Biochemist: An arginine in a loop of our target sits near both an aspartate and another arginine of the nanobody. The target is MJ0448, an uncharacterized protein from Methanocaldococcus jannaschii.

Its sequence is: MIKILVDNTAYKKFFAQHGFSALIEINNKRILFDAGQNSITLRENLRLFNEKEGFDYIVLSHGHYDHCDGLKYVIENDLINGKVIAHKDAFLDKYAGNRYIGIDEEIKEYLLKKADLEIIEEPYKIDKDIIVSGYVPREYEYEMEEFQCIKDGKRVKDEVNDDMFLIAKGILITGCSHSGIINVVEYGKKLSEIKGVLGGFHLVGVSDNYLNRIVDYFKSQDFWIMPMHCTGFKALTKLSQLNNFVYGHVGKIIGI

The starting nanobody, our first template, is: QVQLVESGGGMVQPGGSLRLSCAASGFLFQDTRMSWVRRAPGKGPEWVSLISWSGSTYNYADSVEGRFTISRDNAKNTLYLQMNSLKPEDTALYYCARDMTVHESGFDYWGQGTQVTVSS

Backbone model:
């Protein structure tokens, strides 16, 4: 079962926020994929789902505050029962222009010094039905927003090498797809059969030519798509016309 | 009913100081990342500074670093910008904004702004 906990769109009683989070429950494991950007939204949406239990795994799709800073709630309420899985670059100081967009410093310090942190780069199996991608190879051309980070004391381009996805019983879950959504899906196909793709496709601000290529790509696929979060309104209006489009929002439950 | 009301602007000579305030209501300020943004005459919006919900993470545009200090008082639902060593190029309409969107230009809610004018 997959529950959408944080997204830019919410159904009825749930709270919307710019960010992403999903709860995955399969094989007696509770996995939190991202945490949104603040404690209140994550807390209230968990409460509305009647979700009170801690998490056996936490997976960070990448080190941006709108995916990680909801972990304040999780940390303060002792809800981490097991491992936190991330790429090492998730903990870099990250910027959009001069704006800091990385993980909150207190959360980063806790994760690095107190949590049972599993740093990965290669595919990581949680069990037979659950795979975390690790680094996503950039084999297909894509458009990426310009980001920066600090490496070895220097401000450099951030290629967001920490961008990761999770597959649970053929459902691919992505935070923002900073690797390019085609790269995400094509690498996912090498790891598992794909039945559906949900999360942020990061199509806000892309060229019309690239957007049309993405629409054509998904039109030819035999899996469903649920684009959310950073996908962007223009892209959603085009993708929503595809036969395999599913409307995503906070409050959505996906059976698996 | 999100409201952001800036105050504390005015006219000041170069090298002077001002302290801007932003009164927030209609949302949980204590869980919200906040920014200051300014618009100089004939220019588009320029991001100035941000502060995390807890106040533990903050940073500044290069043009103001070392001169401006962002702070917040979550008990009073108030955001502050202390501006020191002001220059004529700091002349602008200053807004406080909810910093809710990492990857999109613009912020989801803005105040009316408070004018800062630095001239001899």
């Amino acid at each position: 079962m997959i529950k959408i906990l944080v997204d830019n769109t919410a159904y009825k009683k749930f709270f919307a926020q710019h960010g992403f989070s999903a709860l995955i429950e399969i094989n007696n494991k509770r996995i939190l994929f991202d945490a949104g950007q603040n404690s209140i939204t994550l807390r209230e949406n968990l409460r509305l789902f009647n979700e009170k239990e801690g998490f056996d795994y936490i997976v960070l799709s990448h080190g941006h505050y709108d995916h990680c800073d909801g972990l304040k709630y999780v940390i303060e309420n002792d809800l981490i029962n097991g491992k936190v899985i991330a790429h090492k670059d998730a903990f870099l100081d990250k910027y959009a222009g001069n704006r800091y967009i990385g993980i909150d410093e207190e959360i980063k310090e806790y994760l690095l010094k107190k949590a049972d942190l599993e740093i990965i780069e290669e595919p990581y199996k949680i069990d037979k039905d659950i795979i975390v991608s690790g680094y996503v190879p950039r084999e297909y051309e894509y458009e990426m927003e310009e980001f920066q980070c600090i490496k070895d004391g220097k401000r450099v381009k951030d290629e967001v090498n920490d961008d990761m996805f999770l597959i649970a019983k053929g459902i691919l879950i992505t935070g923002c797809s900073h690797s390019g959504i085609i790269n995400v899906v094509e690498y996912g196909k090498k790891l598992s059969e794909i039945k559906g793709v949900l999360g942020g496709f990061h199509l806000v601000g892309v060229s019309d030519n690239y957007l049309n290529r993405i629409v054509d790509y998904f039109k030819s696929q035999d899996f469903w798509i649920m684009p959310m979060h950073c996908t962007g309104f223009k892209a959603l209006t085009k993708l929503s016309q595809l036969n395999n489009f599913v409307y995503g929002h906070v409050g959505k439950i996906i059976g698996i | 009913q999100v409201q952001l009301v800036e105050s504390g602007g005015g006219m000041v000579q170069p090298g002077g100081s001002l302290r801007l305030s932003c009164a927030a209501s209609g949302f949980l300020f204590q869980d919200t990342r906040m920014s200051w943004v300014r618009r100089a005459p004939g220019k588009g919006p320029e991001w100035v500074s941000l502060i995390s919900w807890s106040g533990s993470t903050y940073n500044y545009a290069d043009s103001v670093e070392g001169r401006f200090t962002i702070s917040r008082d979550n008990a009073k639902n108030t955001l502050y910008l202390q501006m020191n060593s002001l220059k004529p190029e700091d002349t602008a309409l200053y807004y406080c904004a909810r910093d809710m969107t990492v990857h999109e230009s613009g912020f989801d809610y803005w105040g009316q702004g408070t004018q800062v004018t630095v001239s001899s």

Structural biologist: Every structure and outcome here is computed, with no experiment behind it. Each round mutates the template, meaning the best binder so far. Numbering runs sequentially along each chain, without an antibody scheme.

Biochemist: How would N59I with M100T change the interaction?

Structural biologist: It is predicted to weaken it greatly. Binder N59, in CDR2, hydrogen-bonds to the backbone of target N98 and Y100, while M100, in CDR3, bonds through its own backbone to target Q37. The variant has no reliable pose. Isoleucine's side chain cannot hydrogen-bond, which may matter, but either mutation could be responsible.

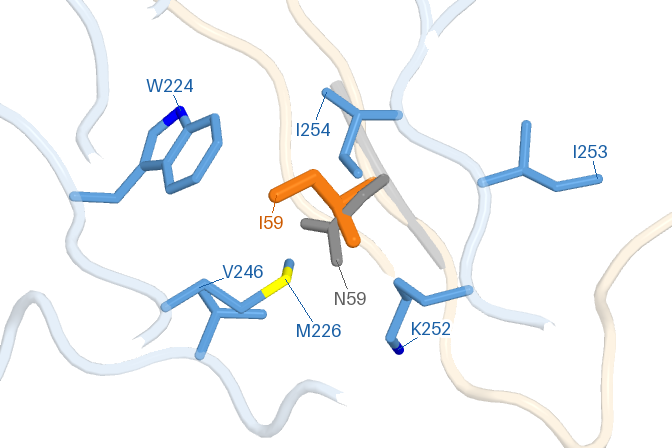
N59I is shown with the old binder overlaid on the new pose, the old side chain gray, the new one orange, and target residues including W224, M226 and I253 blue. Dashes in these pictures mark polar contacts in a single prediction; the text goes by what most predictions agree on, which may be fewer bonds.

Biochemist: If we swap in D31N and L50T, does the binder hold on differently?

Structural biologist: Yes, its predicted hold is weaker. D31, in CDR1, forms a salt bridge with target K72, and L50, in CDR2, rests against target R99 and Y100. No dependable pose emerges, so I can only suspect the lost charge, the lost hydrophobic surface, or both.

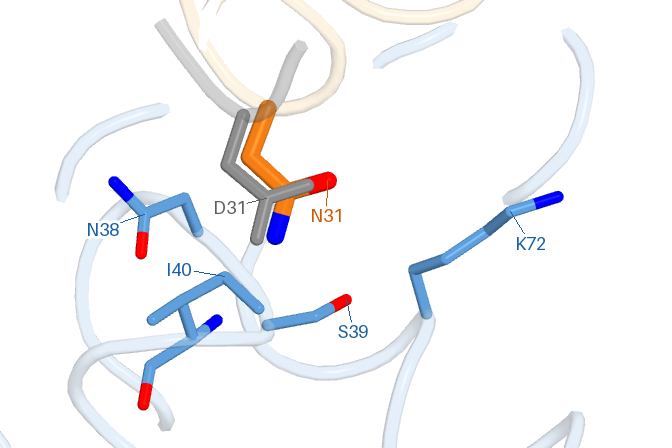
D31N is shown with target N38, S39, I40 and K72.

Biochemist: Is R33W with L50I a help, a hindrance, or neither?

Structural biologist: A large hindrance, as modelled. R33, in CDR1, contacts target Y65 and bonds to the backbone of target Y100, despite the like charge of target R99 nearby. Tryptophan removes that repulsion but may fit poorly. The variant's placement is uncertain, and L50I could contribute.

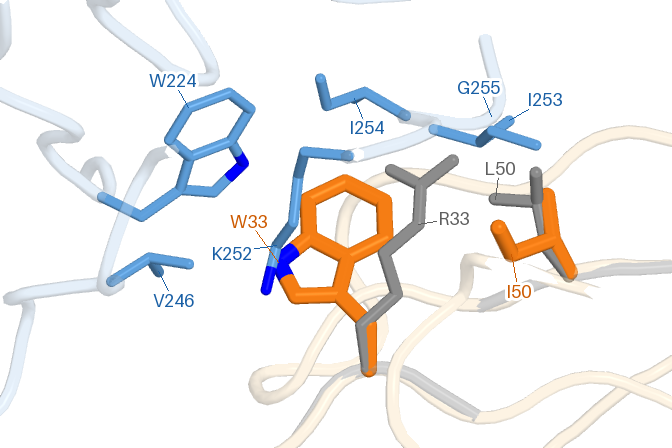
R33W and L50I are shown with target W224, K252 and I254, the old binder overlaid on the new pose.

Biochemist: Does L28Y with L50V lose or gain affinity?

Structural biologist: It gains predicted affinity and becomes the template. Y28, in CDR1, lies against target I40 as leucine does, while V50 keeps target R99 and gives up Y100. Tyrosine may cover I40 better, but the contacts don't clearly explain the gain or credit either mutation.

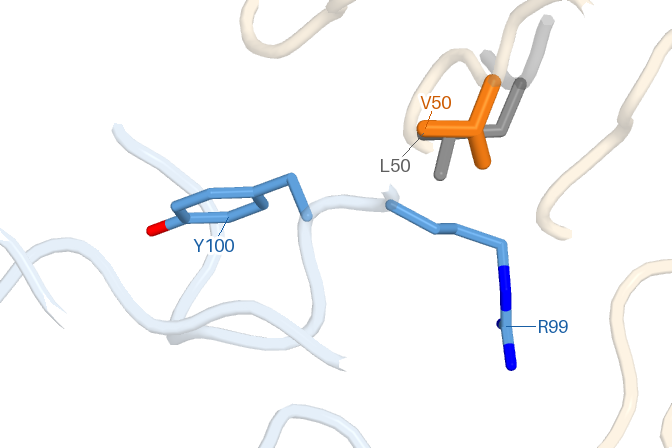
L50V is shown with target R99 and Y100.

Biochemist: How does binding shift, if at all, with D99Q and M100I?

Structural biologist: Predicted binding shifts sharply downward. Binder D99, in CDR3, makes a salt bridge with target R99, which neutral glutamine cannot replace. Binder M100 reaches target Q37 through its backbone, so I suspect D99Q more, though there is no trustworthy pose to inspect.

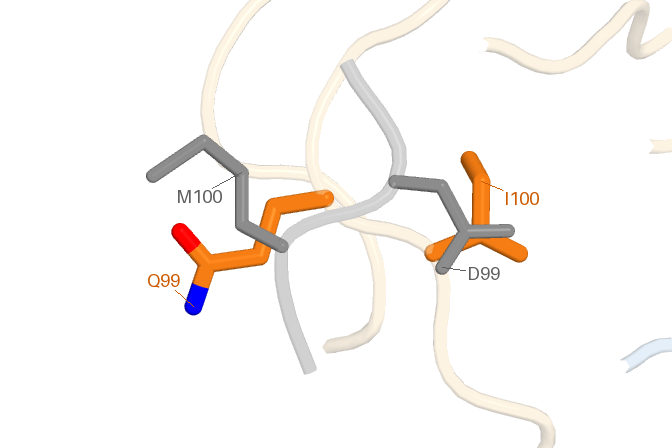
D99Q and M100I are shown with the old binder overlaid on the new pose and no target residue close enough to draw.

Biochemist: What would T57S with M100E do to the interaction?

Structural biologist: It would strengthen it, by prediction, so both mutations join the template. S57, in CDR2, keeps threonine's contacts with target Y100 and the E105 backbone. Binder E100 keeps the backbone bond to target Q37 and adds one to Y65.

Binder W53 and S54 also gain hydrogen bonds to target D104, while S56 trades packing against target E106 for a bond to the E105 backbone. CDR2 may be settling more snugly, through either mutation.

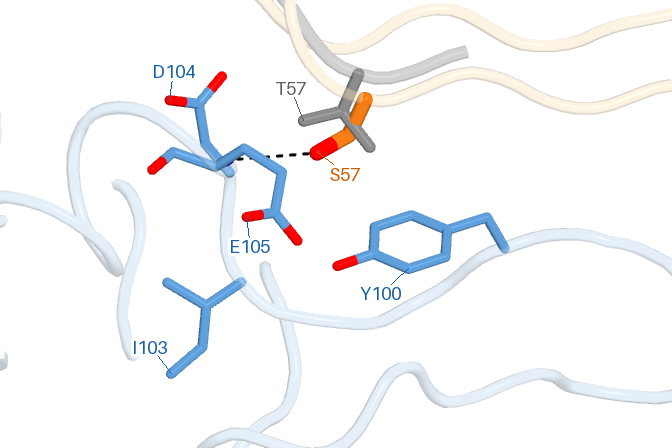
T57S is shown with target Y100, I103, D104 and E105.

Biochemist: With S57T and D99N, does the hold change?

Structural biologist: Yes, the modelled hold is much weaker, with no convincing pose. Earlier templates accommodate T57 against target Y100 and E105, so suspicion falls on D99N. Asparagine has roughly aspartate's shape but lacks the charge that pairs with target R99.

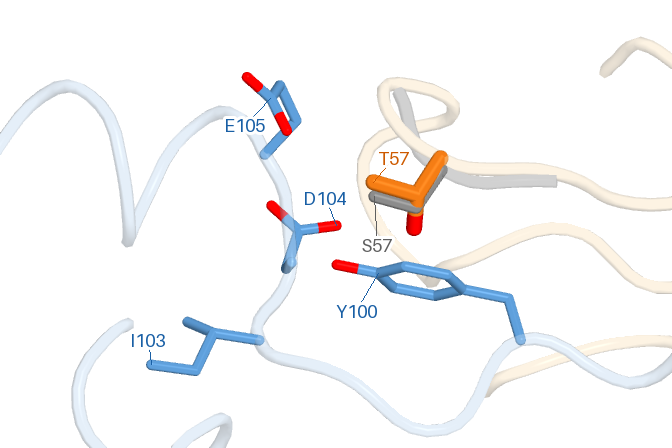
S57T is shown with target Y100, I103, D104 and E105.

Biochemist: What is your verdict on S54A alone?

Structural biologist: A major hindrance to predicted binding. S54, in CDR2, bonds to target D104 through both backbone and side chain, and touches target E106. The alanine variant cannot be placed reliably. Since only a hydroxyl is removed, its bond to the D104 carboxylate probably matters greatly.

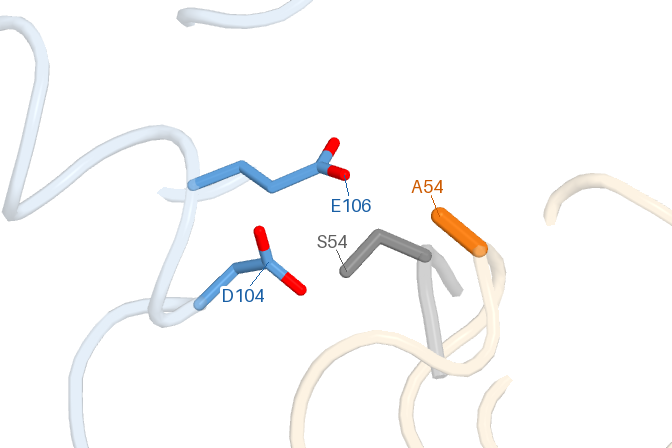
S54A is shown with target D104 and E106.

Biochemist: Does Y28S with S57T gain or lose affinity against the template?

Structural biologist: It loses much of its predicted affinity. Binder S28 only grazes target I40, whereas T57 retains serine's contacts. Binder D31 also loses I40, and W53 its bond to target D104, despite new contacts elsewhere with target S39, E106 and Y65. I infer that a large residue at binder position 28 helps seat CDR1, though S57T may share the blame.

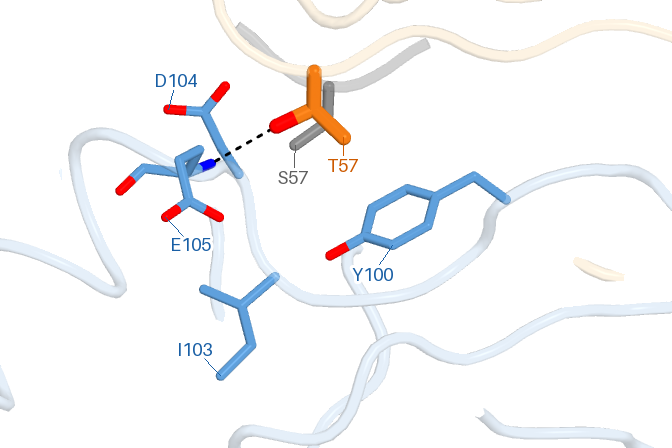
S57T is shown beside target Y100 and I103 through E105.

Biochemist: Does binding shift with V50A?

Structural biologist: It shifts far downward in the prediction. Binder V50 leans on target R99, and with alanine no clear pose is found. Leucine and valine both serve in templates, so alanine may leave too little hydrophobic bulk to support this region.

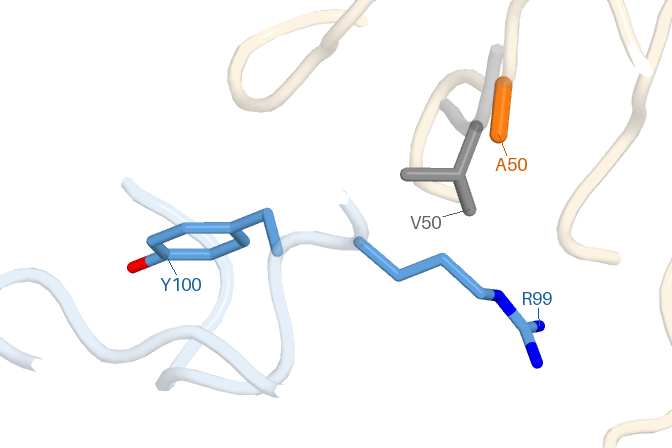
V50A is shown with target R99 and Y100.

Biochemist: How would S57F with N59T affect the interaction?

Structural biologist: It is expected to weaken it severely. Binder S57 and N59 both touch target Y100 and bond to the target backbone, S57 at E105 and N59 at N98 and Y100. Phenylalanine may crowd that space, or branched threonine may miss those bonds. The pose is too uncertain to tell.

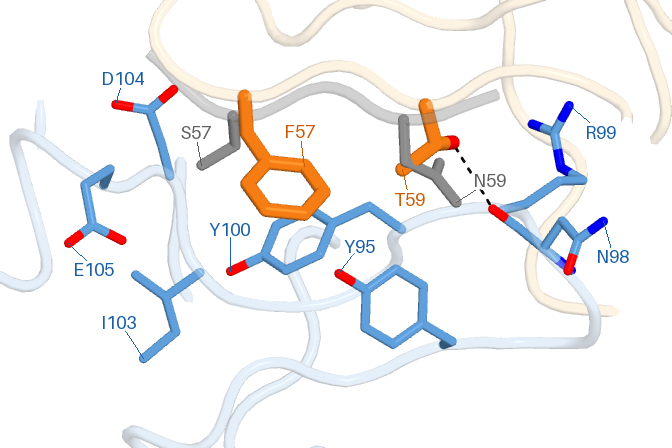
S57F and N59T are shown with target residues including Y95, N98, Y100 and E105.

Biochemist: If we swap in Q30D, S56K and N59S, is the hold any different?

Structural biologist: Yes, it is predicted to hold far better, and this becomes the template. In CDR2, K56 exchanges serine's hydrogen bonds for salt bridges with target E106 and E109. S59 preserves asparagine's bonds to the target backbone, and D30, in CDR1, keeps its own backbone bond to target K72.

Binder D31 gains a bond to target S39 and W53 packs against target E106, while binder V50 and V102 lose contacts with target R99. Lysine meeting an acidic helix is an attractive explanation, but it isn't tested alone.

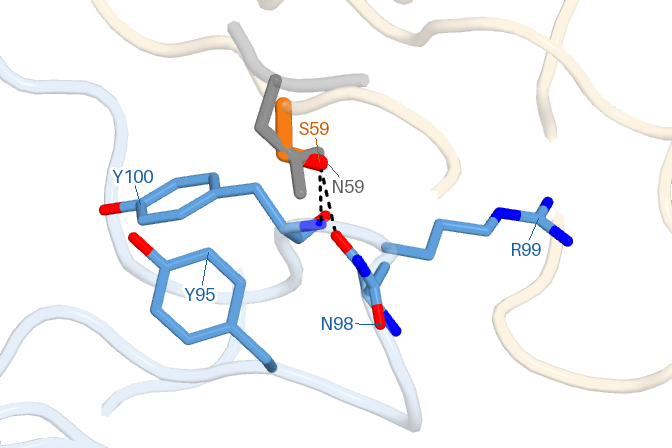
N59S is shown with target Y95, N98, R99 and Y100.

Biochemist: Does R33M with S59Q help, hinder, or neither?

Structural biologist: It hinders predicted binding greatly, leaving no credible pose. Methionine cannot reproduce binder R33's hydrogen bond to target Y100, and glutamine may be too long for S59's place beside target Y95 and Y100. Either could account for it.

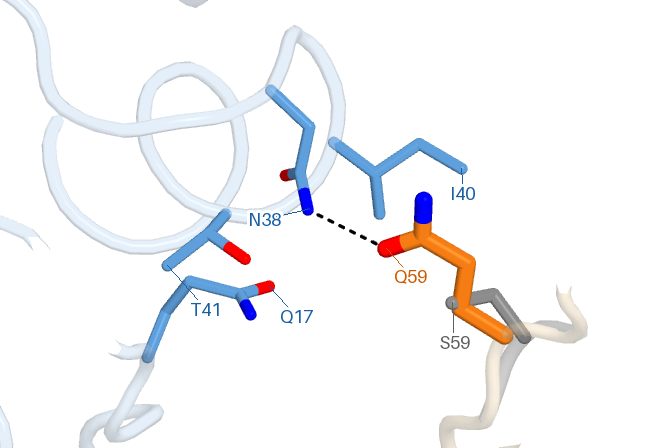
S59Q is shown with target Q17, N38, I40 and T41, the old binder overlaid on the new pose.

Biochemist: Is affinity lost or gained with D30Y and E100I?

Structural biologist: Neither, as computed, so the template stays. Binder Y30 packs against target K72 in place of the backbone bond, and D31 loses its salt bridge there. Binder I100 keeps both backbone bonds and adds contact with target H18, so gains may offset losses. Isoleucine being tolerated here also points to D99Q as the trouble in its earlier pairing with M100I.

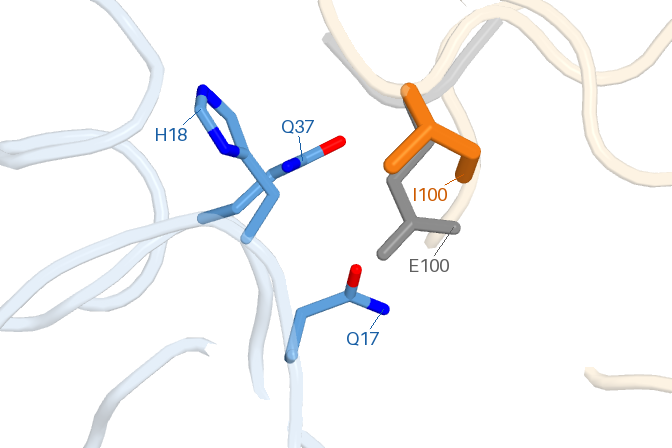
E100I is shown with target Q17, H18 and Q37.

Biochemist: Which design ranks best overall?

Structural biologist: The one carrying L28Y, Q30D, L50V, S56K, T57S, N59S and M100E. Its modelled interface is confident, and its predicted binding is far better than the start's.

Its sequence is: QVQLVESGGGMVQPGGSLRLSCAASGFYFDDTRMSWVRRAPGKGPEWVSVISWSGKSYSYADSVEGRFTISRDNAKNTLYLQMNSLKPEDTALYYCARDETVHESGFDYWGQGTQVTVSS

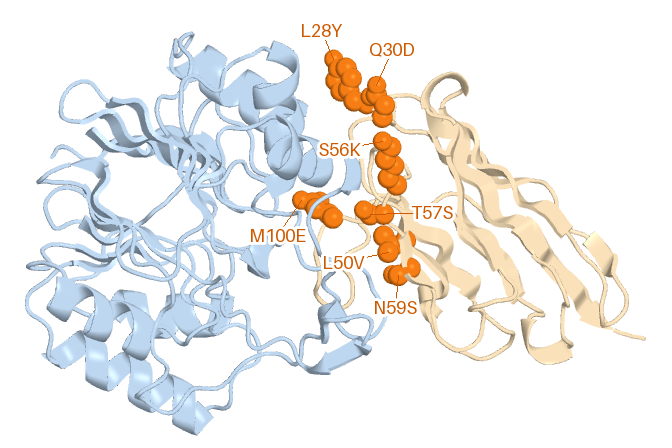
The whole final complex is shown with the target pale blue, the binder pale orange, and side chains that differ from the start as orange spheres.

Biochemist: What does this target want from a binder?

Structural biologist: The predictions favor a CDR2 suited to the target's acidic stretch, with S54 bonding to target D104 and K56 reaching target E106 and E109. They also favor small polar residues at binder positions 57 and 59, against the target backbone, and moderate hydrophobic bulk at 50.

In CDR1, they favor a large residue at 28 over target I40, aspartate at 31 near target K72, and arginine at 33 bonding to target Y100. In CDR3, they favor a negative charge at 99 facing target R99, while position 100 works mainly through its backbone and accepts varied side chains.

The clearest things to avoid are alanine at binder positions 50 and 54, each tested alone. Neutralizing D99, replacing R33, shrinking Y28, or putting bulky or branched residues at 57 and 59 also looks unfavorable, though that evidence comes from combined mutations.